A glutamate at the start of a strand, just past a helix and a short acidic loop, marked this site on the ligand binding domain-containing AsnC/Lrp transcription regulator from Candidatus Thorarchaeota. The binder was a nanobody, numbered here sequentially along its chain. All structures and outcomes came from computational predictions, and none was measured.

Target sequence: MALTAFILVKVEGMTNREVLEQIIALEETEEAYIIFGAFDIIVKALFKSNEDMSAYVVEKLRGIDGVGETQTNVCATCD

Starting nanobody: QVQLVESGGGLVQAGGSLRLSCAASGFTSSDYVSAWFRRAPGKEREFVAAIFWSSGGTYYTDSVKGRFTISRDHAKNTVSLQMNSLRPEDTAVYYCARLEYLYSIRRSYLYDYWGQGTRVTVSA

Predicted complex (target, then binder):
């Protein structure tokens, strides 16, 4: 019963690479990429529950120095 | 020719130590992830440890934390895995792997290059 989310991350005050390195180190992160556009990084992550997803975004991801705005997009048709 | 070559495997008693080494040749990138994976008989490859080449940041699977240390040597272009307090469940073929871009750590299917493996046997 895995949940997949794509999380957009705006980087502030740090380099994209510094933040990316910390993001891909998180256990829930499947993969992440530096991107062009309104956000700087896109993250694909897997979770066992909505509670685990919320904790990842609020506590782990936003706890990284240099992570600013985030936008979580739960996958509609991923299995 | 690009190549990863592991060494240092062998037979050791429980509680003992081994140091694995992975020599890289033929690569031109200086910014990559080096990792060790292992495969016990009948099981899938599992993540053991990783190091970011540039920053030196290290990460470990829970079962080896405090016992294993991954390190890098820029001059020799090698990555090593110091394995202390070895247990029978550490018995496996250990693989060195390399990912040339920083988009994952733990997902074996994303790693671009693999060594042939070195066998570690830990006897009770």
């Amino acid at each position: 019963m895995a949940l997949t989310a794509f999380i957009l991350v705006k980087v502030e005050g740090m380099t994209n690479r510094e933040v990316l390195e910390q993001i891909i180190a998180l256990e829930e992160t499947e993969e992440a990429y530096i991107i062009f556009g309104a956000f700087d990084i896109i993250v694909k992550a897997l979770f066992k529950s909505n509670e685990d997803m919320s904790a990842y975004v609020v506590e782990k991801l936003r706890g990284i120095d240099g992570v600013g705005e985030t936008q979580t997009n739960v996958c509609a048709t991923c299995d | 020719q690009v190549q990863l070559v592991e060494s240092g495997g062998g037979l050791v008693q429980a509680g003992g130590s081994l140091r694995l080494s992975c020599a890289a040749s033929g690569f031109t990138s200086s910014d990559y992830v080096s990792a060790w994976f292992r495969r016990a008989p009948g099981k899938e490859r599992e993540f053991v440890a990783a190091i970011f080449w540039s920053s030196g940041g290290t990460y470990y699977t829970d079962s080896v934390k405090g016992r294993f240390t991954i390190s890098r040597d820029h001059a020799k272009n090698t990555v090593s895995l110091q394995m202390n307090s070895l247990r029978p469940e550490d018995t496996a073929v250990y693989y060195c792997a390399r990912l040339e871009y920083l988009y994952s750590i733990r997902r074996s299917y994303l790693y671009d290059y693999w060594g042939q493996g070195t066998r570690v046997t830990v006897s009770a």

That glutamate, target E30, met S104, R107 and Y109 of the nanobody's CDR3. Along the target's helix, R17 formed a salt bridge with D31 of CDR1, and E21 a hydrogen bond with S55 of CDR2. Each step altered the best design so far, the incumbent, and was compared with it.

The first step, L102Q, replaced a CDR3 leucine that rested against target R17. The predicted effect was negative, and the nanobody could no longer be placed with confidence. Leucine may have suited the hydrocarbon stem of the arginine better than a polar amide did.

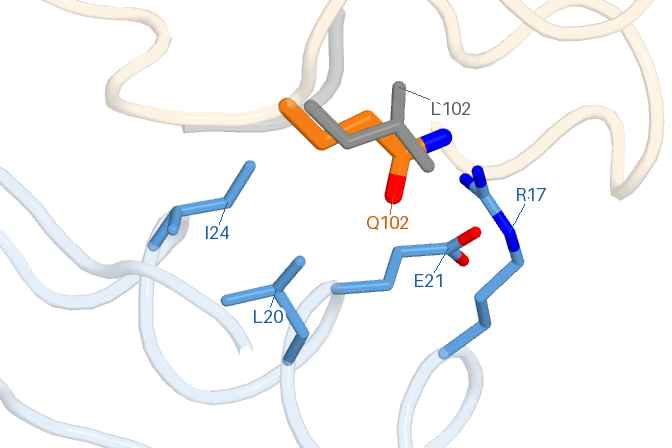
L102Q near target R17, L20, E21 and I24, with the old side chain gray, the new one orange and target residues blue. Throughout, dashed lines are the polar contacts of just the one model drawn; the text counts only contacts that most of the models share.

Next came S104Y, at a serine that hydrogen-bonded to the backbone of target E30. The calculation disfavored it and gave no reliable complex. A ring probably needed more room than was available so close to the target's main chain.

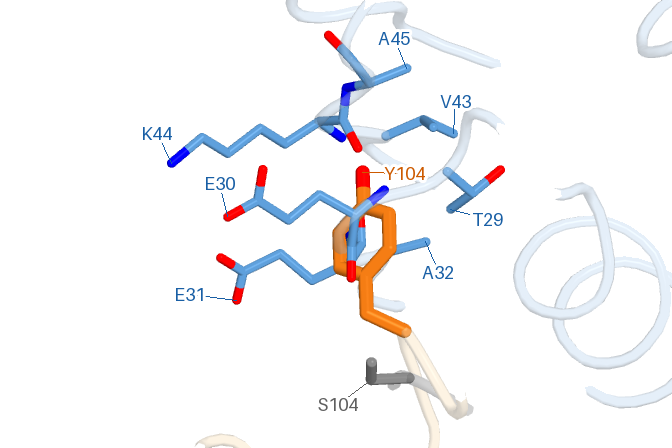
S104Y overlaid on the earlier pose, near target T29, E30 and E31.

The third step combined F52R, at a CDR2 ring lying on target E21 and I24, with Y103L, at a CDR3 tyrosine that touched target Y33 and paired with the backbone of A32. The variant was less likely to bind, by the model. Its pose was uncertain, and the step could not separate the two effects.

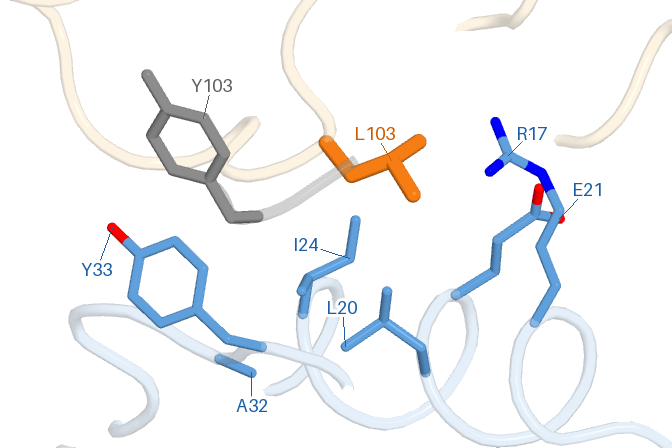
Y103L near target I24, A32 and Y33.

L110Y exchanged a CDR3 leucine that only grazed target E30 and E31. It was expected to enhance affinity and entered the incumbent. The tyrosine lay against E30 and hydrogen-bonded to both glutamates, suggesting that a longer, polar side chain suited this acidic patch. Nanobody S104 switched from the backbone of target E30 to that of T29, R107 also bonded there, and I105 paired with the backbone of target I24.

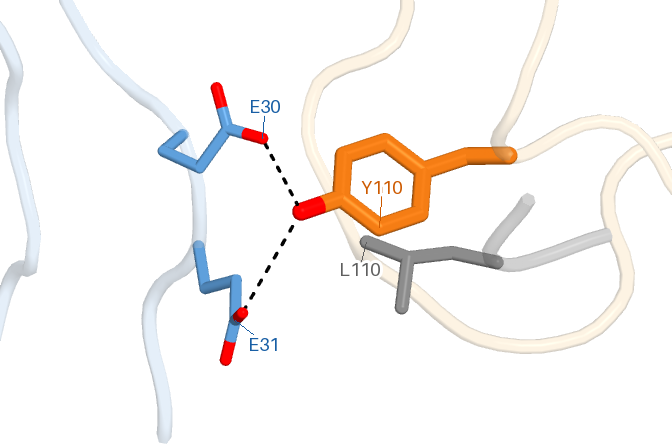
L110Y beside target E30 and E31.

In CDR2, Y59R replaced the tyrosine covering target A25. The predicted effect was strongly negative, with no dependable binding mode. An alanine on a helix offers a small nonpolar surface, which a ring presumably covered better than a flexible, charged chain.

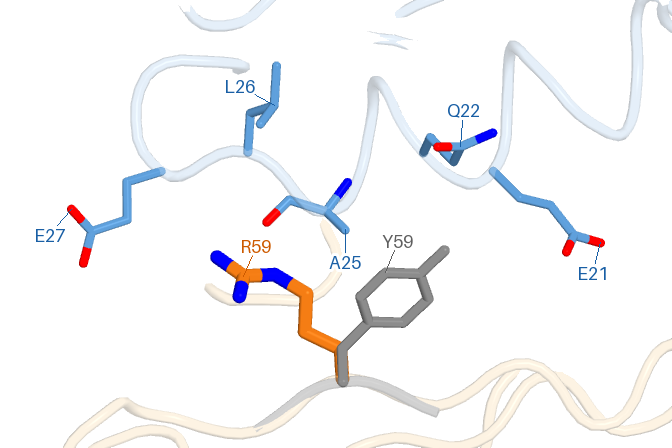
Y59R overlaid on the earlier pose, near target Q22, A25 and E27.

R106K and Y110H were then tried together. The arginine had bonded to the backbone of target A25 and leaned on A25 and E27, while the tyrosine engaged target E30 and E31. The calculation strongly disfavored the pair and left its placement unresolved. Both replacements were shorter, so either might have fallen short of its partners.

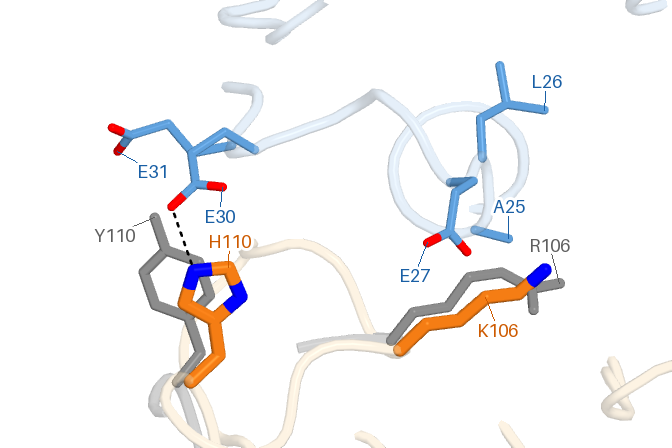
R106K and Y110H with target A25, E27, E30 and E31.

Y103G removed a side chain that, in the incumbent, lay against target E31 and Y33. This was expected to reduce affinity. Glycine merely brushed target I24, E30 and E31, so the likely cost was lost packing, perhaps with added loop flexibility.

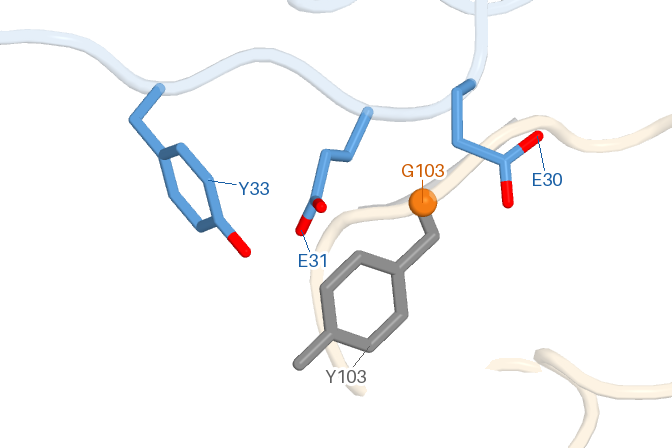
Y103G near target E30, E31 and Y33.

Y103L, now on its own, replaced the same ring against target E31 and Y33. The predicted effect was strongly positive, and the leucine was carried forward. It kept those contacts and restored the main-chain hydrogen bond to target A32 seen in the starting design. A compact hydrophobic group may have let the loop settle against the strand. In hindsight, F52R looked the likelier liability in the third step, although that variant also lacked Y110.

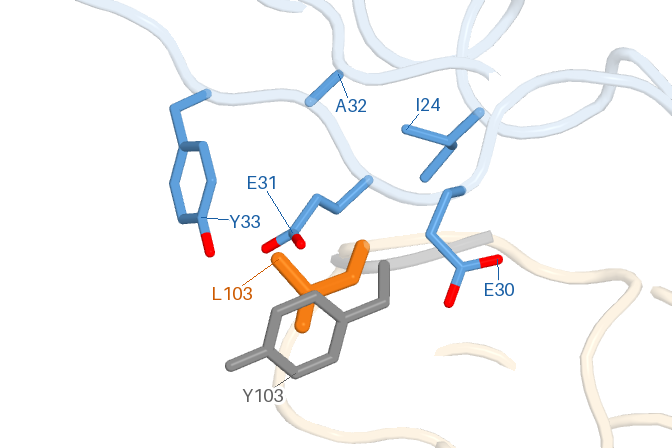
Y103L with target I24, E31, A32 and Y33.

R106S shortened the arginine that bonded to the backbone of target A25 and lay along A25 and E27. By the model, this variant was much less likely to bind, and no convincing complex emerged. Serine probably could neither reach the end of the helix nor complement the acidic loop beyond it.

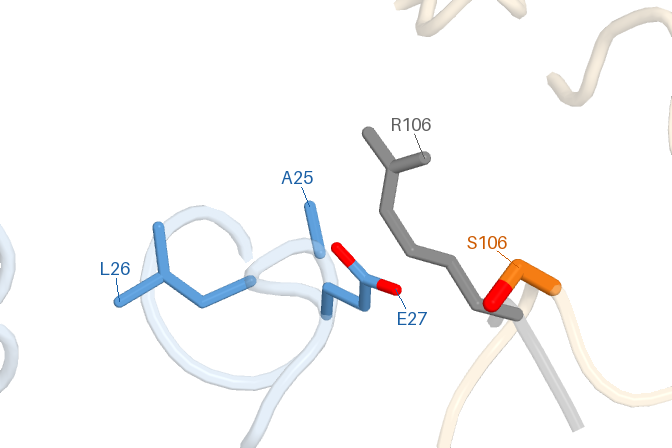
R106S near target A25, L26 and E27.

The following step paired R106F, at that same arginine beside target A25 and E27, with Y101R, at a CDR3 position without a steady partner. The pair was expected to reduce affinity sharply. Phenylalanine covered target A25, L26 and E27 but lacked the hydrogen bond, and R101 found no lasting contact. Nanobody L102 and S104 gained packing, while L103 and Y110 lost their bonds to the target's backbone. Extra packing apparently did not make up for the polar contacts, though neither substitution was isolated.

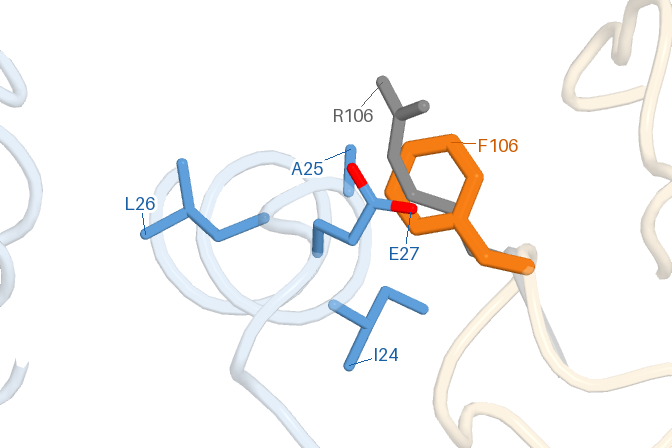
R106F with target I24, A25, L26 and E27.

L103F put a ring in place of the leucine that touched target E31 and Y33 and paired with A32. It was heavily disfavored by the calculation, which could not settle on a pose. Together with the tyrosine result, this suggested that a rigid aromatic group fitted here less well than leucine.

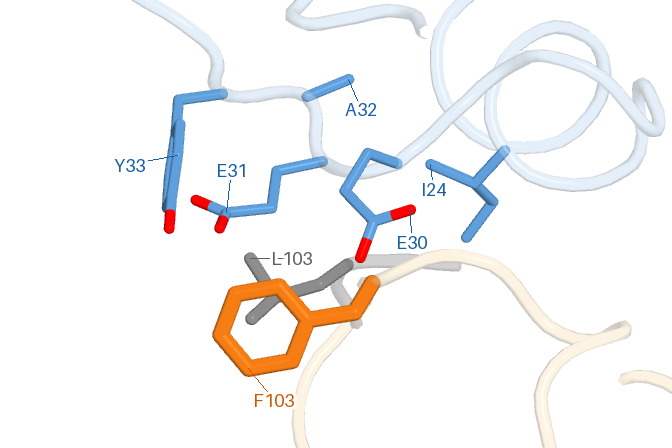
L103F near target E31, A32 and Y33.

In CDR1, Y32F removed the hydroxyl from a tyrosine with no consistent target contact. The predicted effect was positive, and the variant became the incumbent. Phenylalanine made no steady contact either, so the interface did not explain the gain.

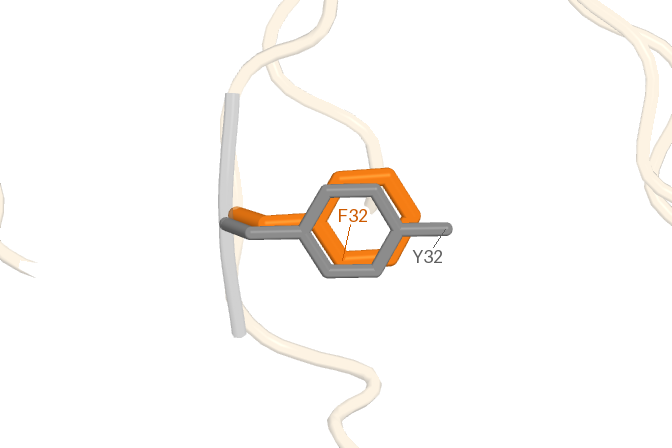
Y32F in the nanobody, with no target residue close enough to draw.

Y101R was then combined with I105L. The tyrosine had only skimmed target Y33, whereas the isoleucine sat on target I24 and A25 and shared a main-chain hydrogen bond with I24. The calculation favored the pair, and both were kept. Leucine preserved the contacts of isoleucine, and R101 had no stable partner. A better fit on the helix or added positive charge near an acidic target might have helped, but neither substitution could be credited alone.

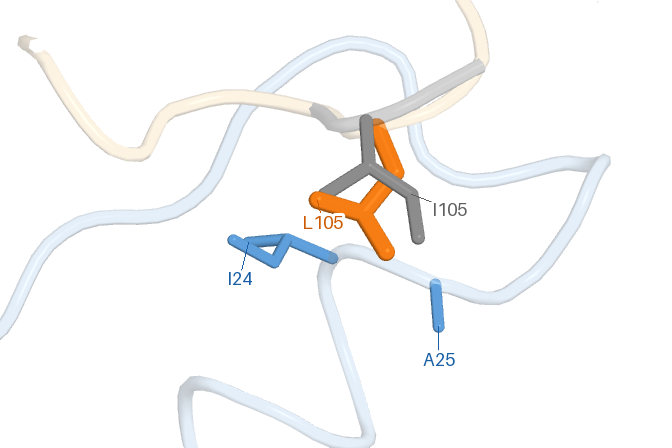
I105L beside target I24 and A25.

R107Y replaced an arginine that lay against target E30, formed a salt bridge with it, and bonded to the backbone of E27 and T29. The predicted effect was large and negative. Tyrosine touched target E30 and L46 but reproduced none of the polar contacts, while nanobody L105 and Y109 lost their hydrogen bonds to target I24 and E30, respectively. The charge and hydrogen-bond donors of arginine seemed to hold this stretch of CDR3 in place.

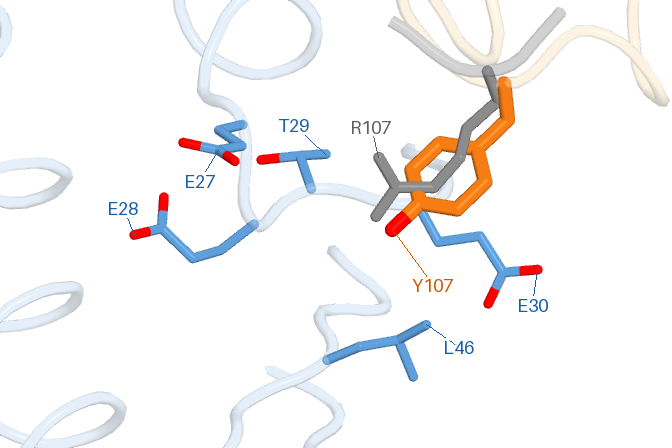
R107Y among target E27, T29, E30 and L46.

L103Q introduced an amide where leucine contacted target E31 and Y33 and paired with A32. The variant was less likely to bind, by the model. Glutamine retained the A32 bond and the Y33 contact but no longer rested on E31, and nanobody S104 and Y110 changed hydrogen-bond partners. Backbone pairing alone therefore seemed insufficient to explain the advantage of leucine, whose nonpolar, branched shape probably mattered too.

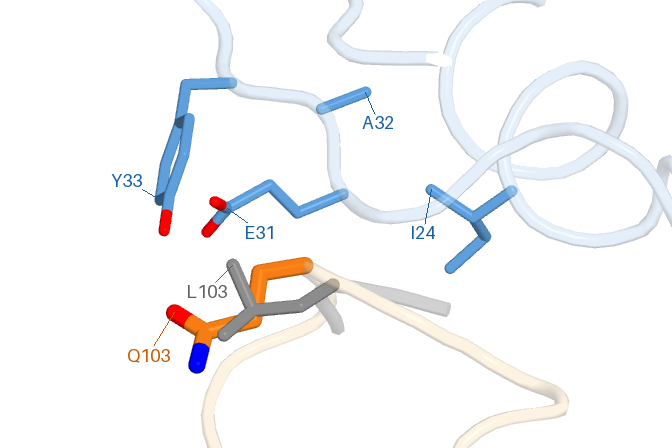
L103Q with target I24, E31, A32 and Y33.

F52Y added a hydroxyl to the ring on target E21 and I24, while R106T shortened the arginine that bonded to target A25 and touched E27. Together they were expected to reduce affinity greatly, and the binding geometry became uncertain. Lost reach at 106 would have matched the serine result, but the hydroxyl might also have contributed.

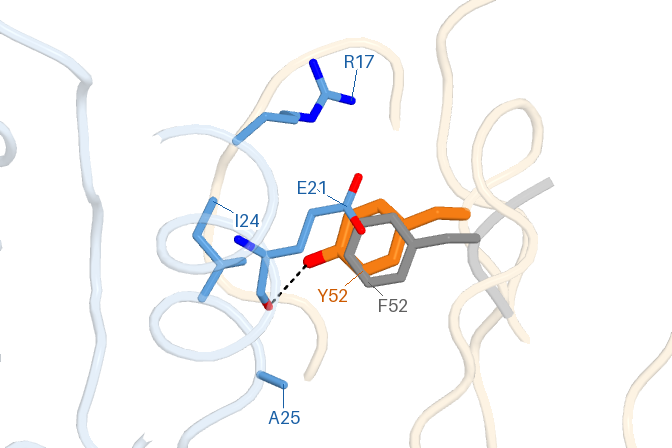
F52Y near target R17, E21, I24 and A25.

F52K and R106K placed lysines at the same positions, the first facing target E21 and I24 and the second A25 and E27. The calculation strongly disfavored them and offered no trustworthy arrangement. Positive charge alone apparently could not stand in for both a flat ring and a guanidinium group, though their separate contributions remained unknown.

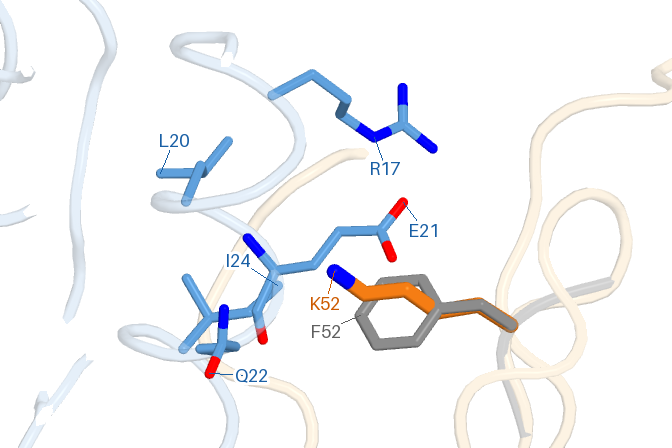
F52K overlaid on the earlier pose, near target R17, E21 and I24.

Y109H changed a CDR3 tyrosine that both leaned on target E30 and hydrogen-bonded to it. The predicted effect was negative. Histidine scarcely reached E30, and nanobody Y110 traded its bond to that residue's backbone for one to target E31. The smaller ring was probably too short to replace the phenolic hydroxyl.

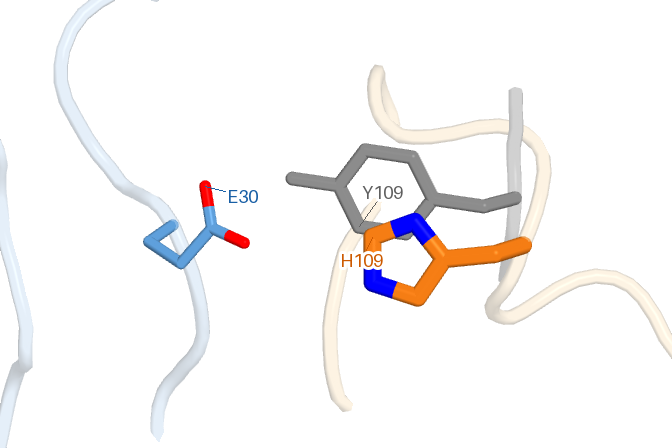
Y109H beside target E30.

L105W enlarged the leucine seated on target I24 and A25 and paired with the I24 backbone. By the model, the variant was far less likely to bind, and it had no well-defined pose. Where isoleucine and leucine had both fitted, an indole was presumably too bulky to let the main chains meet.

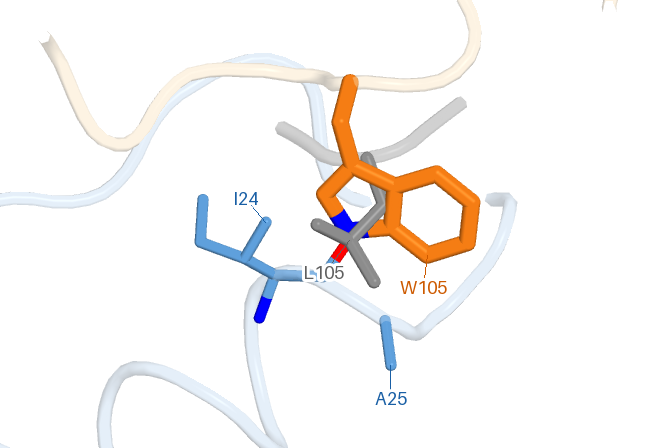
L105W beside target I24 and A25.

The best design overall carried Y32F, Y101R, Y103L, I105L and L110Y. The calculation strongly favored it over the start and modelled its interface with confidence.

Final nanobody: QVQLVESGGGLVQAGGSLRLSCAASGFTSSDFVSAWFRRAPGKEREFVAAIFWSSGGTYYTDSVKGRFTISRDHAKNTVSLQMNSLRPEDTAVYYCARLERLLSLRRSYYYDYWGQGTRVTVSA

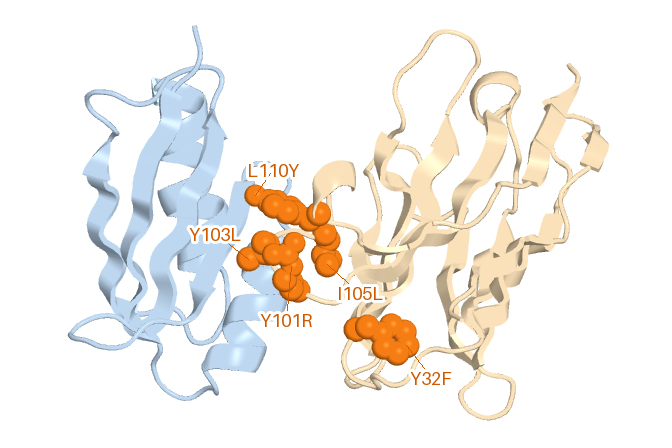
The final complex, with the target pale blue, the nanobody pale orange and side chains that differ from the start as orange spheres.

The predictions favored a CDR3 that hydrogen-bonded to the target's backbone from the end of the helix into the strand. That meant medium-sized aliphatic side chains, with leucine at nanobody position 103 and leucine or isoleucine at 105, and a small serine between them. It also meant arginines at 106 and 107 facing the acidic loop, and tyrosines at 109 and 110 reaching target E30. Against the helix, the predictions supported keeping nanobody Y59 and L102, and probably F52, which was never changed alone. They disfavored aromatic bulk at 103 to 105, glycine or glutamine at 103, shorter or uncharged replacements for the arginines, and charged chains in place of the CDR2 rings.